The target was the mycobacterial copper chaperone CopZ: MTTTILTLPGISSQMCKPAIEGIVAAIEGVAAVDVDVPAKTVTIIHRDNAARLVEAIEEEGFHVADTKMTANSTEVAIELSDYAI

The starting design was a 92-residue minibinder: SEEEQRRELERFLEGVERPAVRREKIERYAGSAEAVEAMAEVLRRMSAEELREIARRLERVIERDRPEMSEEEYDFLKPALIFVRELIKRRQ

A model of the two together, with the target as the first chain:
């Protein structure tokens, strides 16, 4: 599983959350999706590559300004601090 | 109840169709994740036929009123239409 965090500057209302979650949840291989409206981010836990996620979101008119990916669902524990020892 | 939730949704849709009260109806949901999620749950339980009718109503409102519609109203109604369209696609 991969965790992908997308930044969507066009998220502007609470209604964006169910709309974007609906788009993403319909894509095969998505295990979880969460939209943070104040942060304007979409966090997706999925298998396969992220290209289909970005394409689906942009097809609906949401520009994706940034993509960050990690290798598993416990990604918070994989910070550079462990790596920098 | 589900019947009560469907009636509230119908009142909301009737309200957004009327420019004079549209802002007030949308402001009830503005900034409230809980209120928006409750509306989304009602929509998820509806049939494809019911969802197509709601999509047509939202499309008509946006098409008819976009020139005078505030950004705040549009930023709610357009994502609402997107959500309904995605629900319809999943039922097909």
């Amino acid at each position: 599983m991969t965790t992908t965090i997308l930044t969507l500057p066009g998220i502007s209302s609470q209604m964006c959350k169910p709309a974007i979650e609906g788009i993403v949840a319909a894509i095969e291989g998505v295990a979880a999706v969460d939209v943070d409206v104040p942060a304007k981010t979409v966090t997706i836990i999925h298998r396969d590559n992220a290209a289909r996620l970005v394409e689906a979101i942009e097809e609906e008119g949401f520009h994706v300004a940034d993509t960050k990916m990690t290798a598993n669902s416990t990604e918070v524990a994989i910070e550079l601090s462990d790596y920098a020892i | 109840s589900e019947e009560e939730q469907r009636r509230e949704l119908e009142r909301f849709l009737e309200g957004v169709e009327r420019p004079a009260v549209r802002r007030e109806k949308i402001e009830r949901y503005a900034g409230s994740a809980e209120a928006v999620e409750a509306m989304a749950e009602v929509l998820r339980r509806m049939s494809a036929e019911e969802l197509r009718e709601i999509a047509r109503r939202l499309e008509r409102v946006i098409e008819r009123d976009r020139p005078e519609m505030s950004e705040e109203e549009y930023d709610f109604l357009k994502p609402a239409l997107i959500f309904v369209r995605e629900l319809i696609k999943r039922r097909q």

The site on CopZ was mostly helical. It ran from loop residues Ser12 and Ser13 through Gln14, Met15, Cys16, Pro18 and Ala19 to Gly22, Ile23 and Ala26, with Glu60 and Phe62 alongside. The binder covered this largely nonpolar strip with its fifth helix, from Asp75 to Arg90, helped by Val36 in its third. Every structure here was computed, and each statement about binding rests on a predicted score for the interface, with nothing measured.

The first mutant changed glutamate 86 to arginine in the binder's fifth helix and was predicted to improve binding. Glu86 had rested against target Gly22 and Ile23, close to the like charge of Glu60. Arginine kept that packing and formed a salt bridge with Glu60, probably turning a repulsion into an attraction. This mutant became the baseline, the best design so far, on which further changes were made and judged.

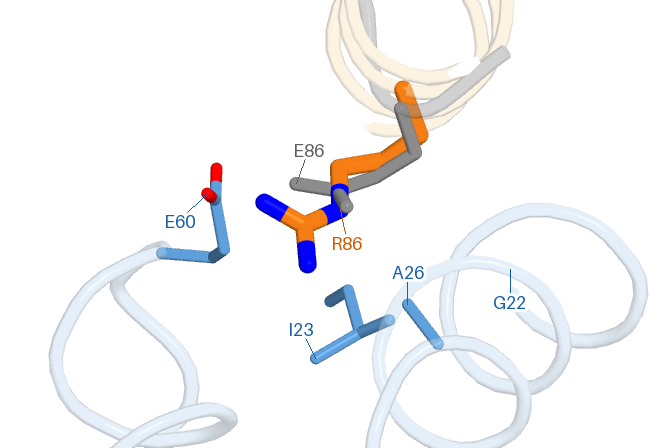
Glutamate 86 to arginine, with the old side chain gray, the new one orange, and target Gly22, Ile23 and Glu60 blue. The close-ups each come from a single predicted structure, whose polar contacts are dashed; the text follows the consensus of the predictions, so the two can differ.

Alanine 33 to serine, together with phenylalanine 83 to isoleucine, scored far below the baseline. In the third helix, Ala33 had touched target Gln14, while Phe83 had covered target Met15, Pro18 and Ala19. The mutant could not be placed reliably on CopZ, so losing the aromatic ring was only one possible cause.

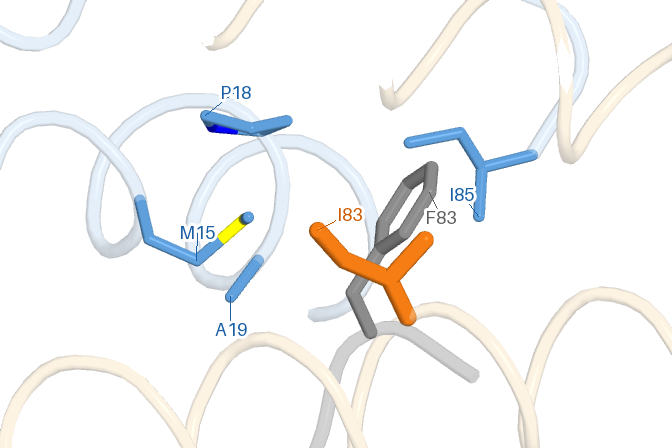
Phenylalanine 83 to isoleucine, beside target Met15, Pro18 and Ala19.

Changing phenylalanine 83 to aspartate alone had a strongly negative predicted effect. Of the ring's target partners, aspartate reached only Ala19. Binder Ile82 also lost its contact with Ala19, and Arg86 lost its salt bridge. A short, charged side chain seemed a poor cover for this nonpolar patch.

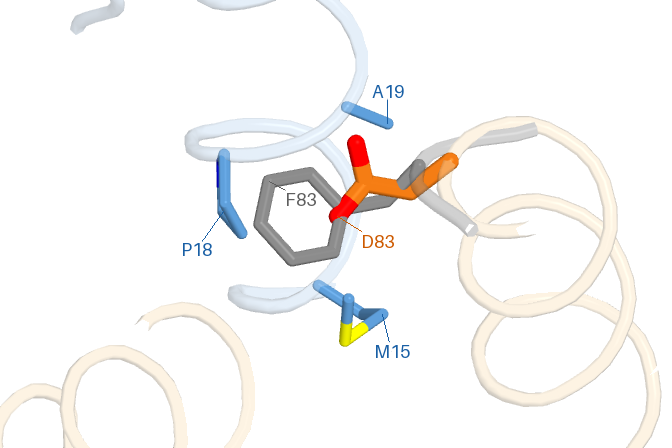
Phenylalanine 83 to aspartate, with target Met15, Pro18 and Ala19.

Glutamate 37 to arginine, in the third helix, left predicted binding about the same. Neither side chain made steady contact with CopZ, which may explain why reversing the charge mattered so little. Glu37 stayed.

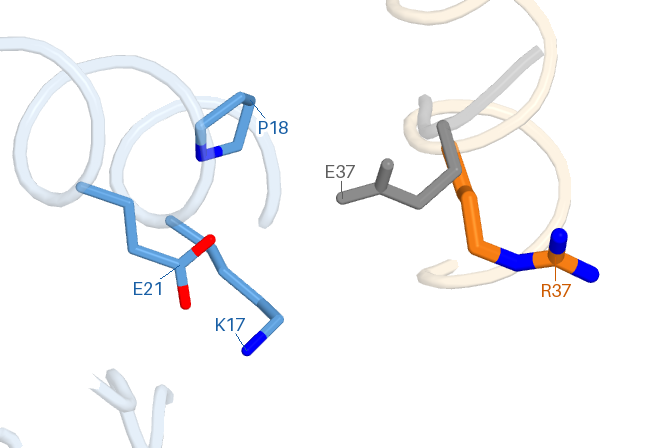
Glutamate 37 to arginine, with target Lys17, Pro18 and Glu21.

The next mutant combined valine 21 to glycine with aspartate 75 to glycine, and it scored above the baseline. Binder position 21, in a loop, had no steady target contact in either form. Gly75 gave up the aspartate's packing and hydrogen bond with target Ser12 but kept the backbone hydrogen bond to Ser13. Meanwhile Ala30, in the binder's second helix, gained a backbone-to-backbone hydrogen bond with target Gln14. Removing a side chain may have let the binder settle differently, though neither change was tested alone. Both were carried forward.

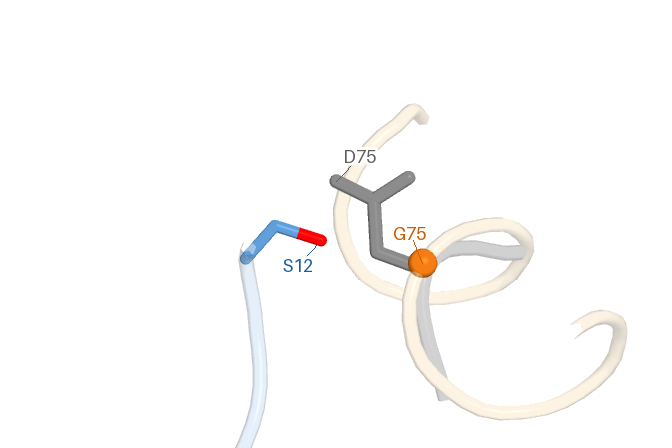
Aspartate 75 to glycine, next to target Ser12.

Glycine 31 to asparagine with arginine 86 to tyrosine scored about level with the new baseline and was not kept. Binder loop position 31 only grazed target Gln14, before and after. Tyr86 still met target Gly22 but lost Ile23 and the bridge to Glu60. This hinted that removing the negative charge at 86 had mattered more than forming the bridge.

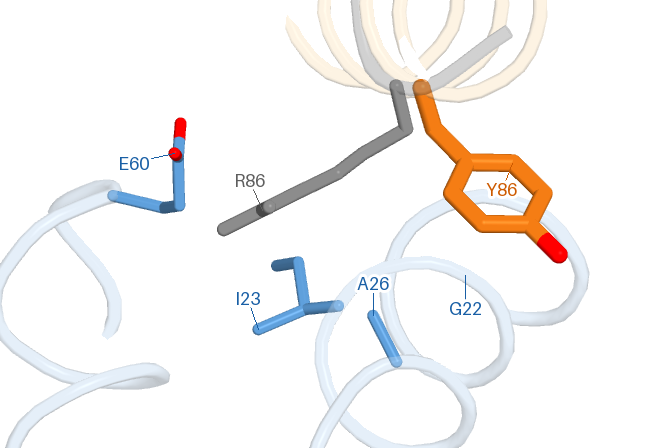
Arginine 86 to tyrosine, with target Gly22, Ile23 and Glu60.

With phenylalanine 76 to tyrosine and lysine 78 to methionine, both in the fifth helix, the design was expected to be a much weaker binder. Tyr76 preserved the contact with target Met15, Met78 lost the lysine's faint touch on Glu60, and binder Arg86 came away from Ile23. A hydroxyl in nonpolar surroundings or the loss of a positive charge near Glu60 could each have been costly.

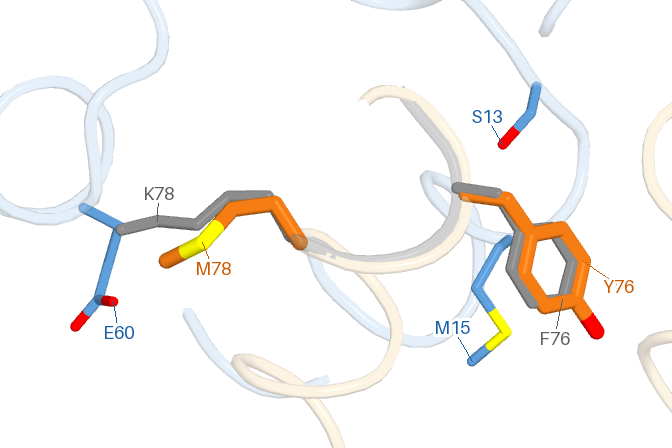
Phenylalanine 76 to tyrosine and lysine 78 to methionine, with target Ser13, Met15 and Glu60.

The predicted effect of arginine 90 to histidine was roughly neutral. In the baseline, Arg90 only brushed target Ala25, whereas histidine rested on Ala26. This exchange at the edge of the site apparently offered little, and arginine remained.

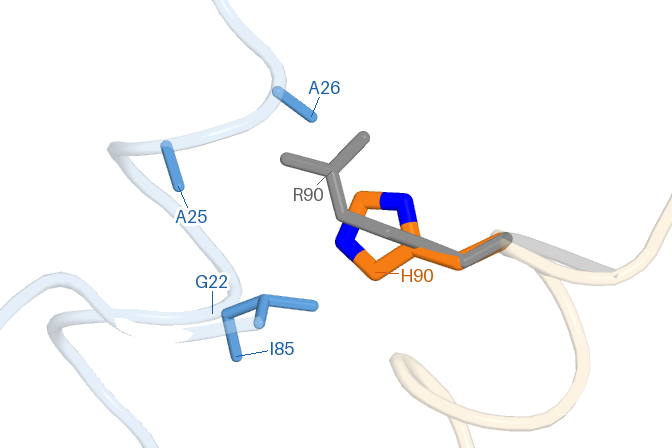
Arginine 90 to histidine, near target Ala25 and Ala26.

Valine 36 to alanine plus proline 79 to aspartate was predicted to impair binding severely. Ala36 held on to target Gln14 and Met15 but no longer reached Pro18, which binder Ala40 now contacted. Asp79 stayed against target Met15 and Cys16 and added a hydrogen bond to Ser13. However, binder Gly75 lost its own bond to Ser13, and Ala80 lost Met15. The new contacts probably could not repay thinner packing and a charge set against a nonpolar surface.

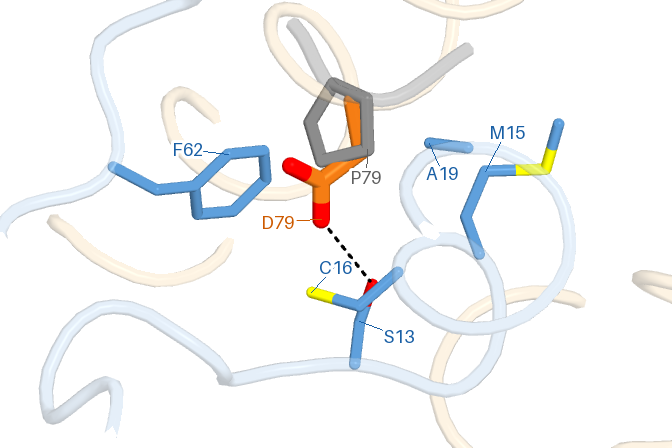
Proline 79 to aspartate, with target Ser13, Met15 and Cys16.

A mutant carrying phenylalanine 83 to tyrosine and arginine 86 to tryptophan scored far below the baseline. Tyr83 had the same target partners as phenylalanine. Trp86 lay against target Gly22 and hydrogen-bonded to its backbone, but lost Ile23 and Glu60. Since tyrosine at 86 had shed those contacts with little overall effect, the tryptophan's bulk or the hydroxyl at 83 seemed likelier causes.

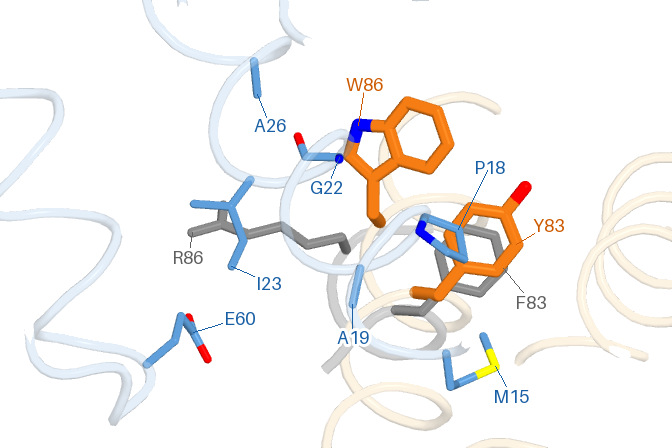
Phenylalanine 83 to tyrosine and arginine 86 to tryptophan, with target Met15, Pro18, Gly22 and Glu60.

For arginine 86 to proline, the predicted effect was negative. The position lost all steady contact with CopZ, although binder Met39 gained packing against target Met15. Proline lacks the backbone NH that normally bonds within a helix, so it may also have disturbed this part of the fifth helix.

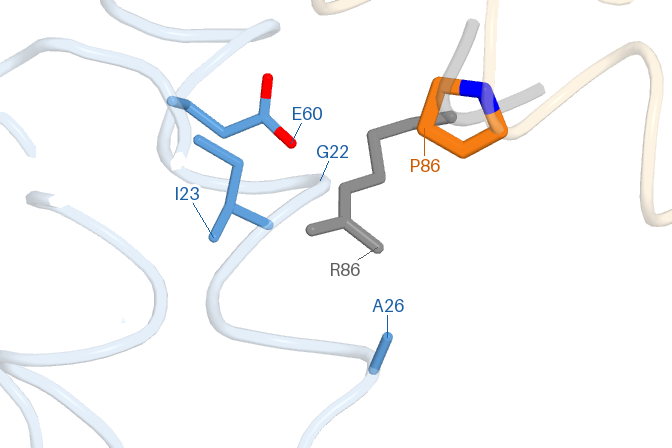
Arginine 86 to proline, with target Gly22, Ile23 and Glu60.

Alanine 30 to threonine and arginine 86 to methionine together were predicted to impair binding greatly. Thr30 lost the backbone hydrogen bond and only skimmed target Gln14, while Met86 kept Gly22 alone among the arginine's partners. The tolerated Tyr86 had shown that same pattern, which cast suspicion on position 30 without isolating it.

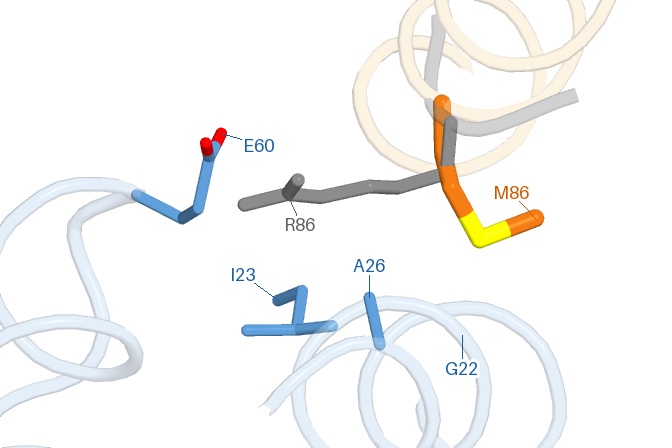
Arginine 86 to methionine, with target Gly22, Ile23 and Glu60.

Pairing alanine 33 to leucine with proline 79 to tyrosine gave a design expected to be a far weaker binder. Ala33 had fitted against target Gln14, and Pro79 against Met15 and Cys16. Larger side chains may have crowded these close approaches, but the modelled complex was too uncertain to show it.

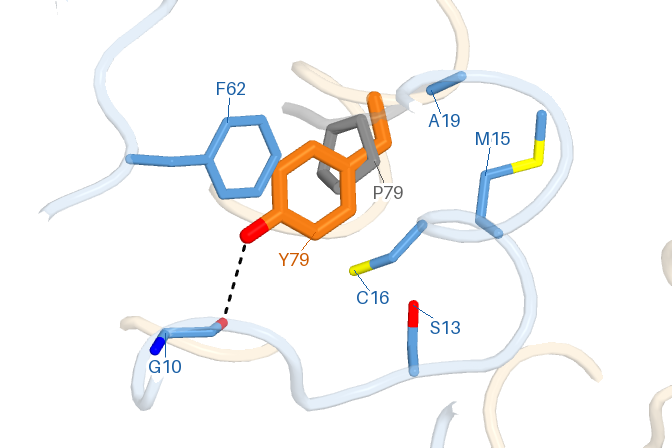
Proline 79 to tyrosine, with target Ser13, Met15, Cys16 and Phe62.

Alanine 80 to isoleucine, in the fifth helix, scored far below the baseline. Both side chains contacted target Met15, but with isoleucine the backbone bond between binder Ala30 and target Gln14 disappeared. The added bulk plausibly wedged the partners apart, at a cost elsewhere in the interface.

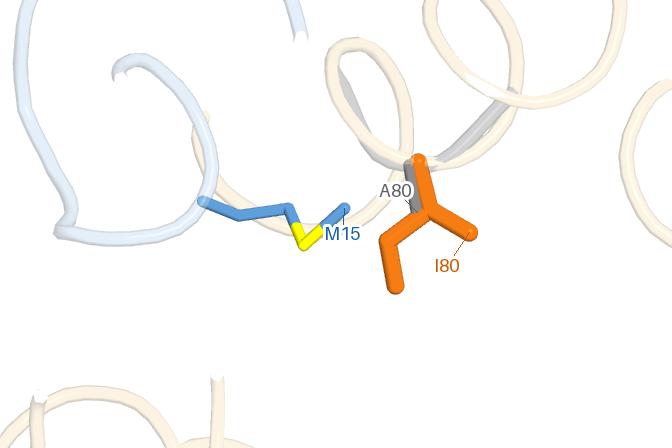
Alanine 80 to isoleucine, beside target Met15.

Methionine 39 to glutamine with isoleucine 82 to leucine had a large negative predicted effect. In the third helix, Gln39 lost a marginal contact with target Met15. Leu82 retained target Glu60 and Phe62 but let go of Ala19 and Ile23. Binder Phe76 gained Ser13, yet Ala30 lost its bond to Gln14, Val36 lost Pro18 and Arg86 lost Ile23. Isoleucine and leucine differ only in branching, so shape at 82 may have mattered, although the polar Gln39 could have contributed.

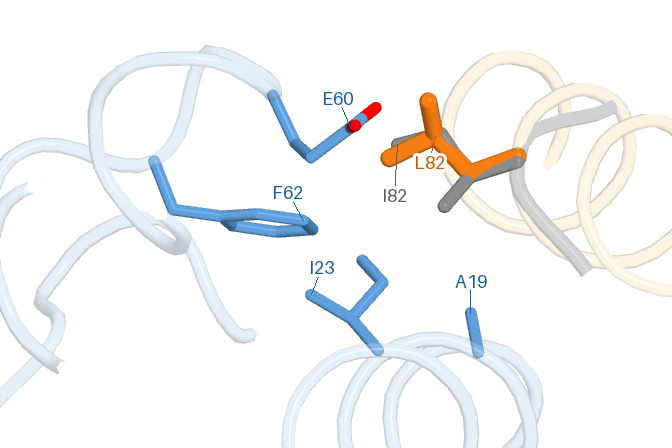
Isoleucine 82 to leucine, with target Ala19, Ile23, Glu60 and Phe62.

Alanine 40 to valine with alanine 48 to leucine was predicted to improve binding. From the third helix, Ala40 had scarcely reached target Pro18, and valine now packed against it. Position 48, in the binder's fourth helix, made no steady target contact either way, and Arg86 lost its packing on target Ile23. Filling the gap beside Pro18 was the more direct explanation, but an effect of Leu48 on the binder's fold could not be excluded. Both changes were kept.

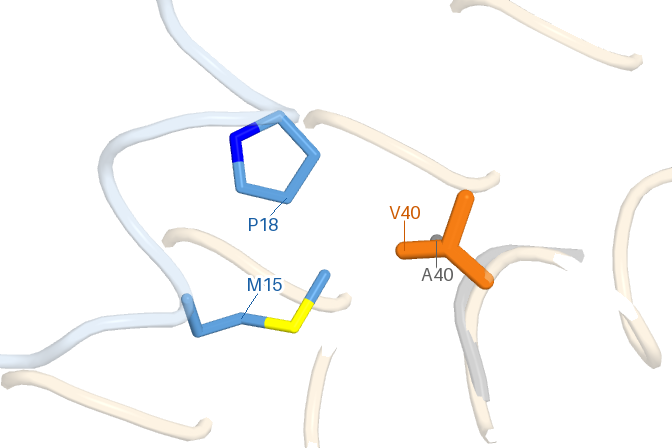
Alanine 40 to valine, with target Met15 and Pro18.

That mutant was the best design overall and scored far above the start, with a confidently predicted interface. It carried Gly21, Val40, Leu48, Gly75 and Arg86.

Its sequence was: SEEEQRRELERFLEGVERPAGRREKIERYAGSAEAVEAMVEVLRRMSLEELREIARRLERVIERDRPEMSEEEYGFLKPALIFVRRLIKRRQ

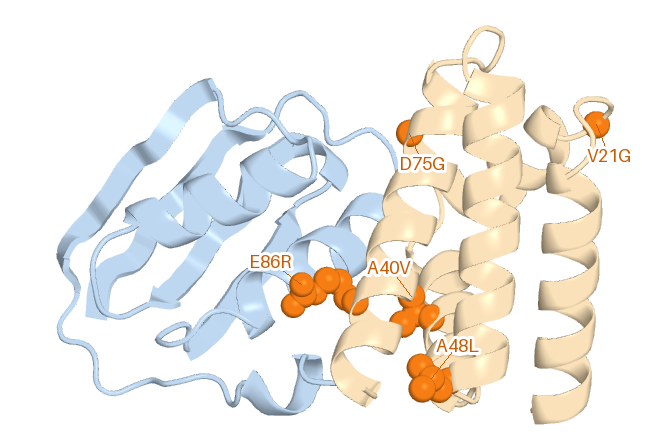
The final complex, with CopZ pale blue, the binder pale orange and the side chains that differ from the start as orange spheres.

Against CopZ, the predictions favored a closely fitted nonpolar cover over target Met15, Pro18 and Ala19. On the binder, this meant phenylalanines at 76 and 83, compact Pro79 and Ala80, valines at 36 and 40, and Ile82 reaching across to target Ile23, Glu60 and Phe62. Backbone hydrogen bonds from small residues, Gly75 to target Ser13 and Ala30 to target Gln14, held one end, while binder Arg44 and Arg90 rested on target Ile85.

At binder position 86, near target Glu60, the predictions favored arginine over glutamate or proline. Its salt bridge appeared dispensable, however, and Arg86 was not among the final design's steady contacts. The clearest things to avoid were aspartate at 83 and extra bulk at 80. Paired changes also argued, less directly, against charge or bulk at 79, hydroxyls on the two phenylalanines, leucine at 82 and disturbing the backbone bond to target Gln14.